Substitutions in an antibody Fv modelled against ZapA

The target was the cell division protein ZapA from Thermotoga, possibly represented here by just one domain. The site was a helical surface carrying many charged side chains alongside a hydrophobic patch. All structures and outcomes below were computed, so the labels given to mutants reflect predictions about the interface and no measured affinity.

Target sequence: MKKKISVRLGKKVYNLVTDEDLEIVNQTIEKIEKDFKRYEEFIDEVGIDNILFVMLANTVLENVKMSERIRNLKKKLSQALREGDQEP

Starting heavy-chain and light-chain variable domains: VH: QVQLQQSGAELVRPGTSVKISCKASGYTFTSHLMGWVKQRPGHGLEWIGDIDPKSGLANYNEKFKGKATLTADTSSSTAYMQLSSLTSEDSAVYFCATGIGKGAYWGQGTTLTVSS VL: DIQMTQSSSSFSVSLGDRTTITCKASEDVVNIIAWFQQKPGNAPRLLISGGSSRATGVPSRFSGSGSGKDYTLSITSLQTEDVATYYCQQAVQFPLTFGGGTKLEIK

Computed backbone of the complex, before any changes:
């Protein structure tokens, strides 16, 4: 079921539609609002478009780092299981 | 009049935990991040993390994950930082700070001494 | 992590003179930077945000400039109350990082 989401960032309201679970959606909005508060003081000098890009870049970097961490944990687990299976 | 009032100096033993408070007044507590900064001689200023009191969500410097836990109580307009598993490296002055418009407001600092 | 480097750890300057304090970032910080003043025993005080925007109540003798990786804080007509340590800070990328500080002294 599709849901309307409104997010206020500074003076602008952004609207989205999603069929994701409401709890996931609310957590996403809360994170976006929190991250934006860090940059609000810079809007006048830097511009909202650059602020949104900085937020995007930081979020993508966090995601890439988390994905790499998960991949490394999977490798370590798989290696430990193979070594255990091959023990006499 | 914006004011951040921190709890008093702490003298604690290694391996214990401490909780530093930062009481805010003169602004809408839930509208602004509360940041935390560590200062030691020879190490300058280090950003620990910040918390959004509205959501309770925090960002941490990776260096302080597992060391610091940030919380906020909106009913008392108070932010907290708990430091765990204390060592002599945690001896420092700790500040809370918030930005409001074109202003920044800092607490007076809380001196933590971890003594064996 | 973005490293913020303040090349001078201290300056001795005469009253009424002009001085500049420099800060170099290891990456482009897109003017998402701040300058703080700190006197012994006190919390830091915001002087400049966004590279050049003076904070509320900060005298006009303080100004900031720069772009990309290179930023400066200028103090004209130095006063006795300007004796302090000055820090730059970037806020473009986590973790937020500070420069090592520049102590300003009267000669």
């Amino acid at each position: 079921m599709k849901k309307k989401i409104s997010v206020r960032l500074g003076k602008k309201v952004y609207n989205l539609v999603t069929d994701e679970d409401l709890e996931i959606v609310n957590q996403t909005i809360e994170k976006i609002e929190k991250d934006f508060k860090r940059y609000e003081e810079f809007i006048d000098e830097v511009g909202i478009d650059n602020i949104l890009f900085v937020m995007l870049a930081n979020t993508v970097l966090e995601n890439v780092k988390m994905s790499e961490r998960i991949r490394n944990l999977k490798k370590k687990l798989s290696q430990a299981l193979r070594e255990g299976d091959q023990e006499p | 009049q914006v004011q951040l009032q921190q709890s008093g100096a702490e003298l604690v033993r290694p391996g214990t935990s401490v909780k530093i408070s930062c009481k805010a007044s003169g602004y809408t507590f839930t509208s602004h991040l509360m940041g935390w900064v560590k200062q030691r001689p020879g190490h300058g200023l280090e950003w620990i993390g910040d918390i959004d009191p509205k959501s309770g969500l925090a960002n941490y410097n990776e260096k302080f994950k597992g060391k610091a836990t940030l919380t906020a109580d909106t009913s008392s307009s108070t932010a907290y930082m708990q430091l765990s598993s204390l060592t002599s490296e945690d001896s420092a002055v700790y500040f809370c700070a918030t930005g409001i418009g074109k202003g920044a407001y800092w607490g007076q600092g809380t001196t933590l001494t971890v003594s064996s | 992590d973005i490293q913020m480097t303040q090349s001078s750890s201290s300056f001795s300057v005469s009253l009424g003179d002009r001085t500049t304090i420099t800060c170099k970032a290891s990456e482009d910080v897109v003017n998402i930077i701040a300058w703080f003043q700190q006197k012994p025993g006190n919390a830091p005080r915001l002087l400049i945000s966004g590279g050049s925007s003076r904070a509320t109540g900060v005298p006009s003798r303080f100004s900031g400039s720069g772009s990309g990786k290179d930023y400066t804080l200028s103090i004209t007509s130095l006063q006795t109350e300007d004796v302090a340590t000055y820090y730059c800070q970037q806020a473009v990328q986590f973790p937020l990082t500070f420069g090592g500080g520049t102590k300003l002294e009267i000669k």

Residues are numbered sequentially along each chain, without an antibody numbering scheme. In the starting model, the heavy-chain loops lay over target E30, K31, K34, K37 and R38. The light-chain loops also reached target R38 and covered Y39, F42, E45, V46, V54 and N58.

1. The first mutant combined heavy-chain H32Y in CDR-H1 with heavy-chain I100V in CDR-H3, and the predicted effect was negative. Heavy-chain H32 had only grazed target K37, while I100 had made no consistent contact. The mutant could not be placed reliably on the target. Such sparse contacts did not explain the result, and the starting design was retained.

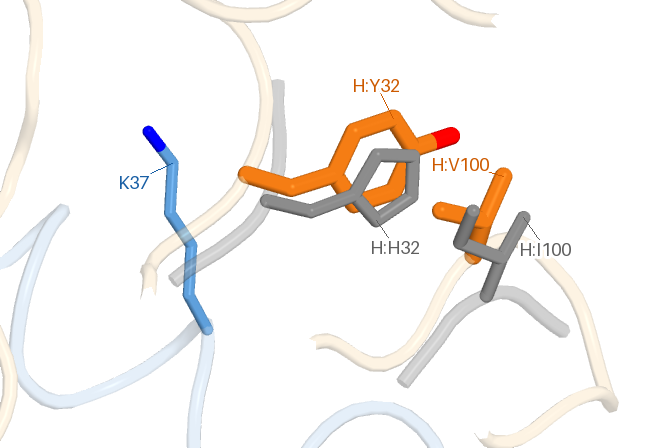
Heavy-chain H32Y and I100V near target K37, overlaid on the earlier pose, with old side chains in gray, new ones in orange and target residues in blue. Here and below, any dashes link polar atoms that lie close in one sampled model; a bond that most other predictions lack is treated as absent in the text.

2. With heavy-chain N59M in CDR-H2, the modelled interaction became much weaker. The asparagine had hydrogen-bonded to target K34, and the methionine mutant yielded no trustworthy binding arrangement. A largely nonpolar side chain was probably a poor replacement for an oxygen-bearing partner of lysine. The substitution was dropped.

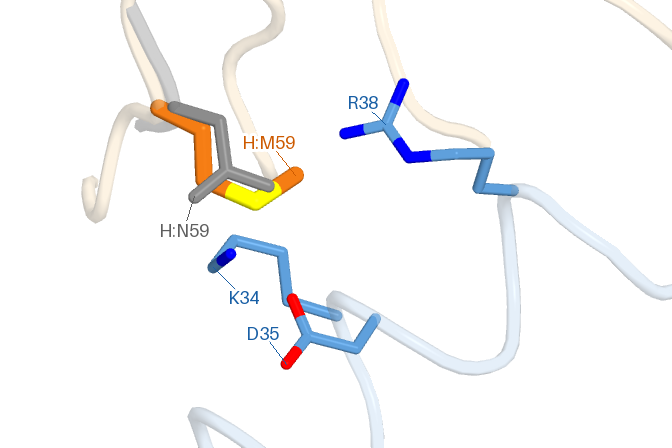
Heavy-chain N59M superimposed on the earlier pose, with target K34, D35 and R38.

3. Heavy-chain D50R in CDR-H2, together with light-chain V92T in CDR-L3, had a strongly negative predicted effect. Heavy-chain D50 had formed a salt bridge with target R38. Light-chain V92 had rested against target V54 and hydrogen-bonded through its backbone to target N58. The mutant's position was uncertain. Putting arginine opposite arginine was a plausible cause, although it could not be separated from the added polarity of threonine. Neither substitution was kept.

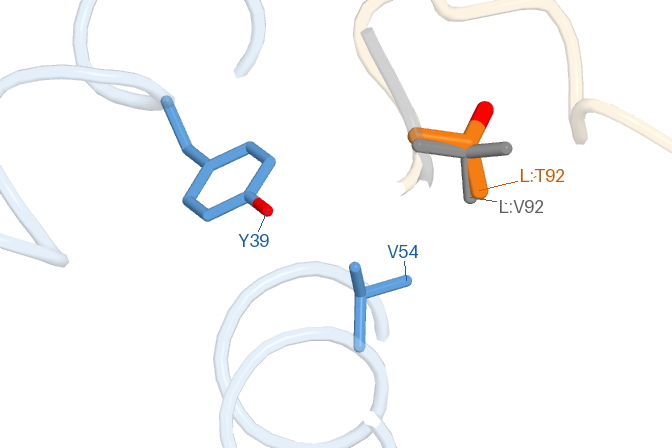
Light-chain V92T laid onto the earlier pose, beside target Y39 and V54.

4. Pairing heavy-chain S31I in CDR-H1 with heavy-chain D52A in CDR-H2 greatly weakened the modelled interaction. Heavy-chain S31 had merely brushed target K37, whereas D52 had lain against target K34 and K37 and formed a salt bridge with the latter. No dependable complex emerged. Losing the carboxylate may have been costly, but the bulkier isoleucine could also have contributed. The starting design remained the best design so far.

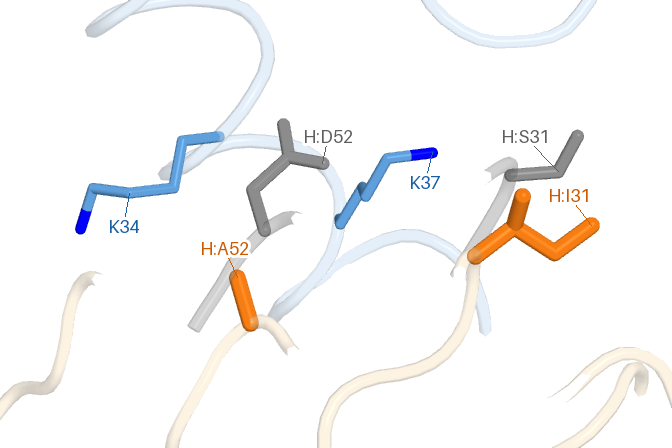
Heavy-chain D52A and S31I with target K34 and K37.

5. For heavy-chain G99T in CDR-H3, the predicted effect was positive. Glycine had made no lasting contact, but threonine packed against target E41. Its small polar side chain suited a glutamate neighbor and probably extended the contact surface, perhaps also limiting the loop's flexibility. This mutant became the best design so far.

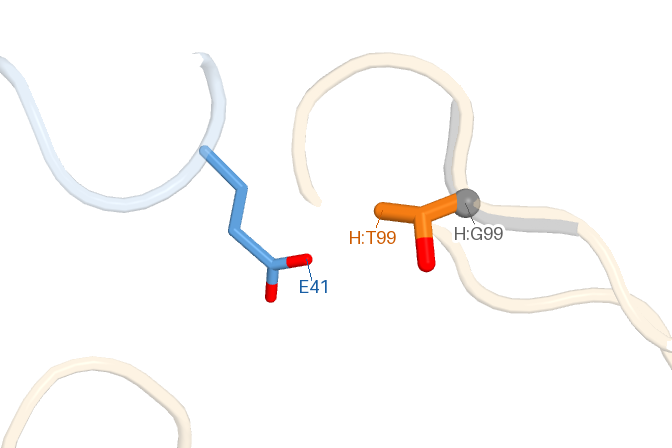
Heavy-chain G99T next to target E41.

6. The next mutant added heavy-chain N59G and, in CDR-L2, light-chain G50T, and the modelled interaction got weaker. Heavy-chain G59 lost the hydrogen bond to target K34, although heavy-chain D50 gained a salt bridge to that lysine. Light-chain T50 packed against target F42 and E45, which glycine had only skimmed, and hydrogen-bonded to E45. However, light-chain S52 lost its backbone hydrogen bond to target E45, light-chain I32 left target Y39, and heavy-chain L57 left target E30. The losses apparently outweighed the gains, and both substitutions were discarded.

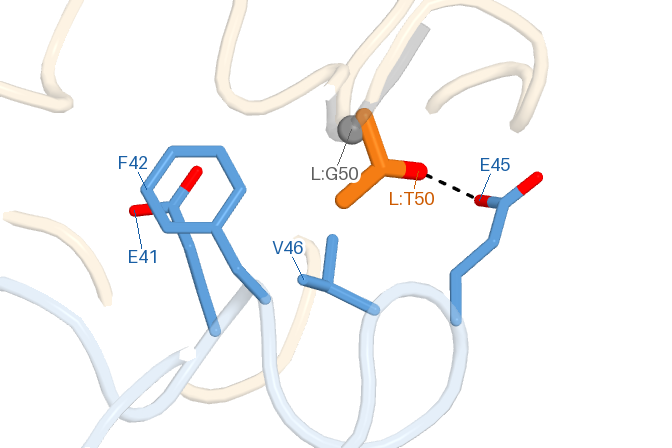
Light-chain G50T with target E41, F42, E45 and V46.

7. Heavy-chain L33Q in CDR-H1 and heavy-chain L57S in CDR-H2 produced a large negative predicted effect. The first leucine had packed against target K37 and R38, and the second against target E30, K31 and K34. The mutant had no well-defined placement. Lysine and arginine have long hydrocarbon stems, which leucines may have covered better than polar replacements could. The individual costs were unresolved, and both leucines stayed.

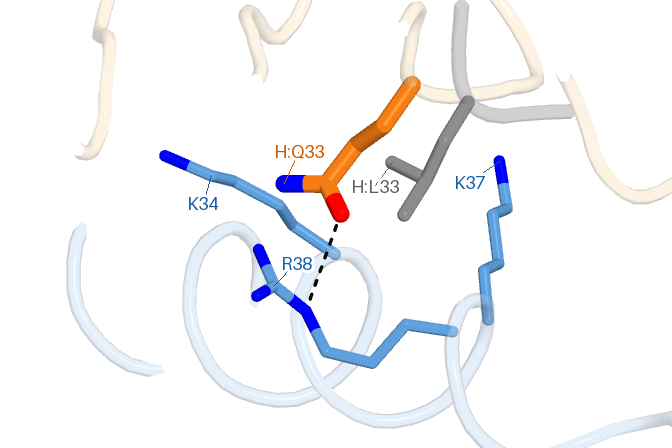
Heavy-chain L33Q beside target K34, K37 and R38.

8. Light-chain V92A left the modelled interaction essentially unchanged. Alanine preserved the backbone hydrogen bond to target N58 but lost one to target Y39, along with the packing against target V54. Meanwhile, light-chain I32 gained contact with target I51. The valine side chain thus seemed dispensable, but the mutant did not displace the best design so far.

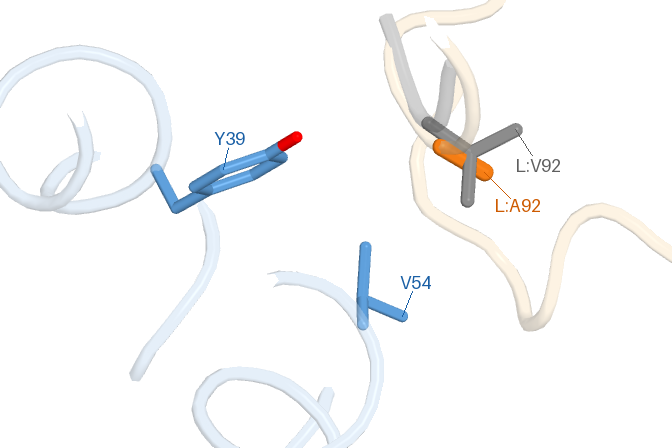
Light-chain V92A with target Y39 and V54.

9. When heavy-chain S55L in CDR-H2 was combined with heavy-chain G101Q in CDR-H3, the predicted effect was strongly negative. The serine had sat against target E30, and the glycine had been in slight contact with target E41. The mutant could not be positioned with confidence. Both replacements added bulk near glutamates and might have crowded the interface or altered a loop. Neither was carried forward.

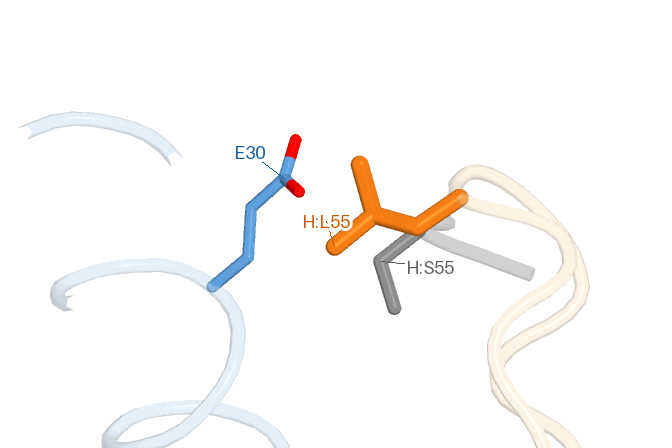
Heavy-chain S55L overlaid on the earlier pose, next to target E30.

10. Heavy-chain L57Q made the modelled interaction far weaker. The leucine's packing against target E30, K31 and K34 gave way to an unreliable model of the complex. This single substitution implicated the position directly: despite the charged surroundings, nonpolar contact with side-chain stems appeared more useful than a polar amide. Leucine was retained.

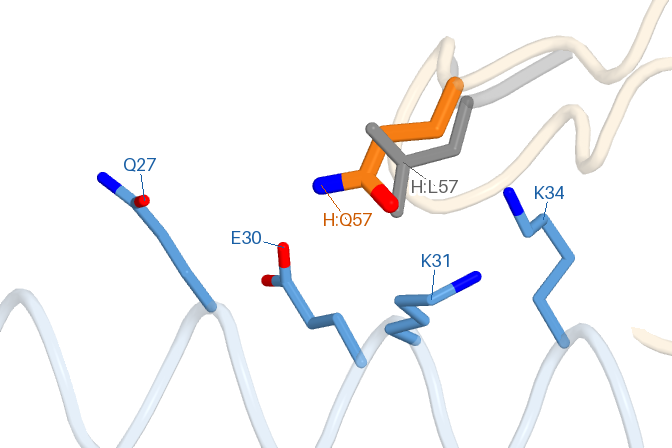
Heavy-chain L57Q among target Q27, E30, K31 and K34.

11. The predicted effect of light-chain I32G in CDR-L1 was negative by a wide margin. Isoleucine had nestled among target Y39, F42, V46 and V54, and without it no convincing binding arrangement was found. Removing the side chain probably left this hydrophobic patch uncovered and may have loosened the loop. The substitution was rejected.

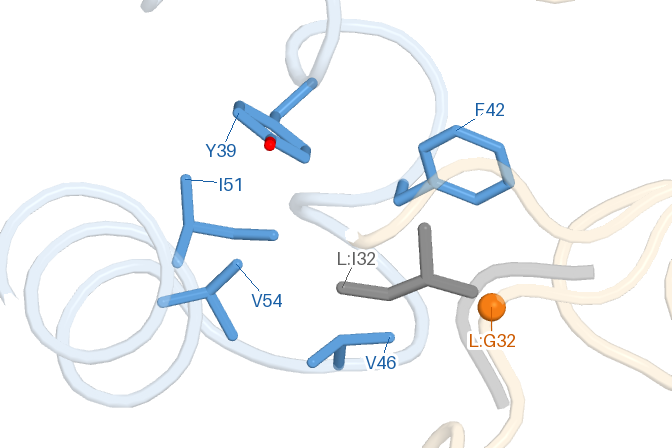
Light-chain I32G placed on the earlier pose, with target Y39, F42, V46, I51 and V54.

12. With heavy-chain N59D, the modelled interaction got stronger. The hydrogen bond to target K34 was replaced by salt bridges to target K31, K34 and R38, and heavy-chain D50 also gained a salt bridge to K34. Aspartate kept nearly the same shape while adding a charge complementary to this basic cluster, which apparently outweighed its proximity to the acidic target D35. The mutant, which also carried heavy-chain G99T, became the best design so far.

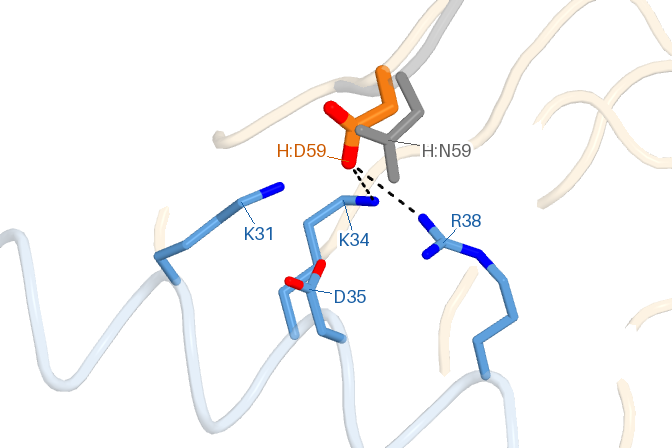
Heavy-chain N59D with target K31, K34, D35 and R38.

13. Light-chain G50F had a negative predicted effect. Glycine had lightly touched target F42 and E45, and the new ring packed against target Y39 and F42. But light-chain I32 lost contact with target F42, light-chain S52 lost its backbone hydrogen bond to target E45, and heavy-chain K54 lost a salt bridge to target E33. A new salt bridge between heavy-chain E62 and target R69 came with like-charge approaches, heavy-chain K65 to target R69 and heavy-chain D59 to target E62. The ring seemed to have shifted the fit at its neighbors' expense, so glycine stayed.

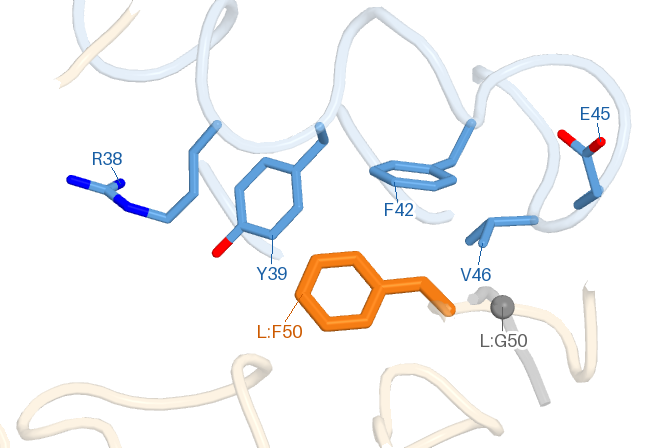
Light-chain G50F near target R38, Y39, F42, E45 and V46.

14. Combining heavy-chain H32Y with light-chain A91S in CDR-L3 weakened the modelled interaction. Tyrosine, like histidine, scarcely reached target K37. Serine gave up alanine's packing against target F42 and only brushed target R38 and Y39, while the salt bridge from heavy-chain K54 to target E33 disappeared. A hydroxyl may have suited the aromatic neighbor poorly, but the tyrosine had also been in an earlier mutant with a negative predicted effect. Both substitutions were set aside.

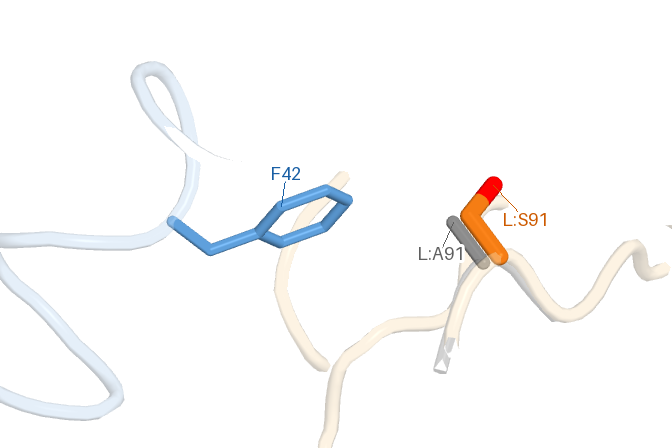
Light-chain A91S beside target F42.

15. For the reversion heavy-chain D59N together with light-chain I32F, the predicted effect was negative. Phenylalanine kept isoleucine's contacts with target F42, V46 and I51 and added Y39 and V54. Asparagine exchanged the aspartate's salt bridges for a hydrogen bond to target K34, and heavy-chain D50 lost its bridge to that lysine. Light-chain S52 and S53 also lost backbone hydrogen bonds to target E45, though S53 gained packing there. Undoing a favorable substitution probably contributed, leaving the ring's own effect unknown. The best design so far was unchanged.

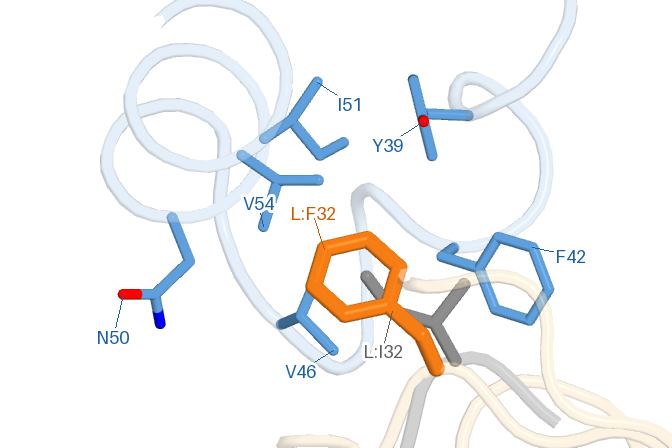
Light-chain I32F with target Y39, F42, V46, N50, I51 and V54.

16. Light-chain V92A and light-chain F94L, both in CDR-L3, strengthened the modelled interaction. Alanine lost the packing against target V54 but kept the backbone hydrogen bonds to target Y39 and N58. Leucine lay against target R38, as phenylalanine had. These contacts did not explain the gain. Light-chain V92A alone had been neutral in an earlier design, hinting at a role for the leucine or the combination, but F94L was never tested separately. Both substitutions entered the best design so far.

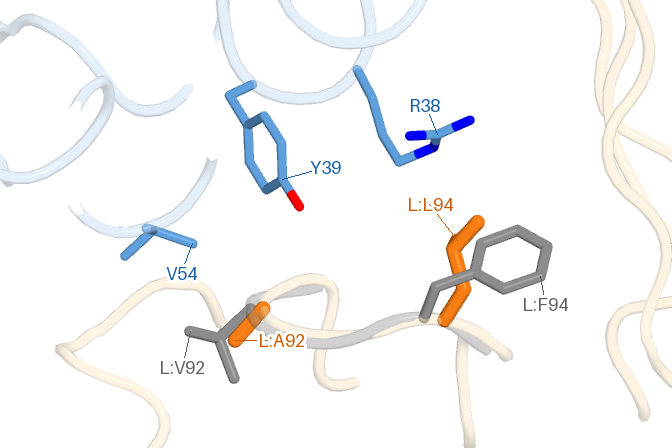
Light-chain V92A and F94L with target R38, Y39 and V54.

17. Light-chain A91L had a roughly neutral predicted effect. Leucine maintained the packing against target F42 and gained a backbone hydrogen bond to target Y39. In exchange, light-chain A92 lost its backbone hydrogen bond to target Y39, and heavy-chain T99 lost a hydrogen bond to target E41. The changes seemed to cancel, and alanine was kept.

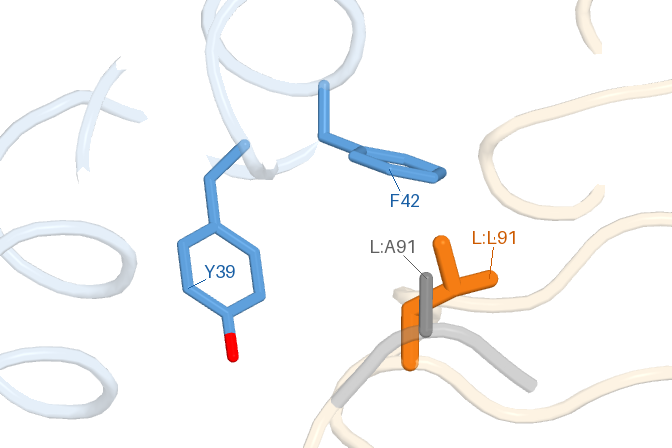
Light-chain A91L next to target Y39 and F42.

The best design overall was mutant 16, carrying heavy-chain N59D and G99T and light-chain V92A and F94L. Its modelled interaction was far stronger than that of the starting design, although the predicted interface was only moderately confident.

Final sequences: VH: QVQLQQSGAELVRPGTSVKISCKASGYTFTSHLMGWVKQRPGHGLEWIGDIDPKSGLADYNEKFKGKATLTADTSSSTAYMQLSSLTSEDSAVYFCATTIGKGAYWGQGTTLTVSS VL: DIQMTQSSSSFSVSLGDRTTITCKASEDVVNIIAWFQQKPGNAPRLLISGGSSRATGVPSRFSGSGSGKDYTLSITSLQTEDVATYYCQQAAQLPLTFGGGTKLEIK

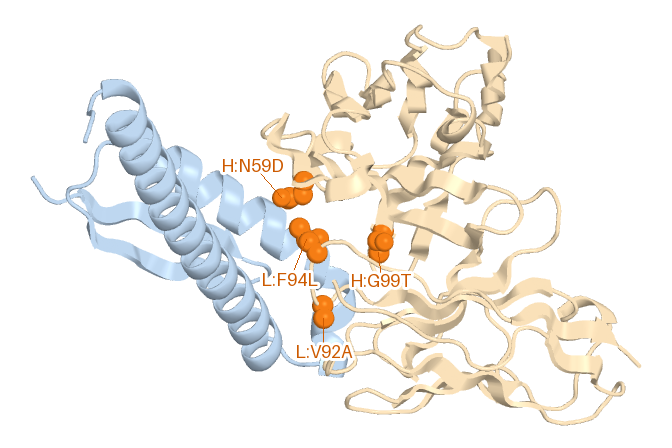
The final complex, with the target in pale blue, the binder in pale orange and side chains that differ from the start as orange spheres.

The predictions favored a binder that met the target's basic cluster with both negative charge and nonpolar packing. Aspartates at heavy-chain 50, 52 and 59 paired with target K34, K37 and R38, while leucines at heavy-chain 33 and 57 and light-chain 94 lay along the basic side chains. Small polar residues suited the target's glutamates, with heavy-chain T99 at E41 and light-chain S52 and S53 at E45. The hydrophobic patch around target F42 called for a substantial nonpolar side chain at light-chain 32, supported by alanine or leucine at light-chain 91. Light-chain 92 appeared to act mainly through its backbone, so alanine sufficed.

The predictions argued against methionine at heavy-chain 59, a polar replacement at heavy-chain 57, removal of the light-chain 32 side chain, and a bulky ring at light-chain 50. Less directly, because the evidence came from paired substitutions, they disfavored removing or reversing the charges at heavy-chain 50 and 52. New contacts tended not to help the modelled interaction when they displaced existing ones.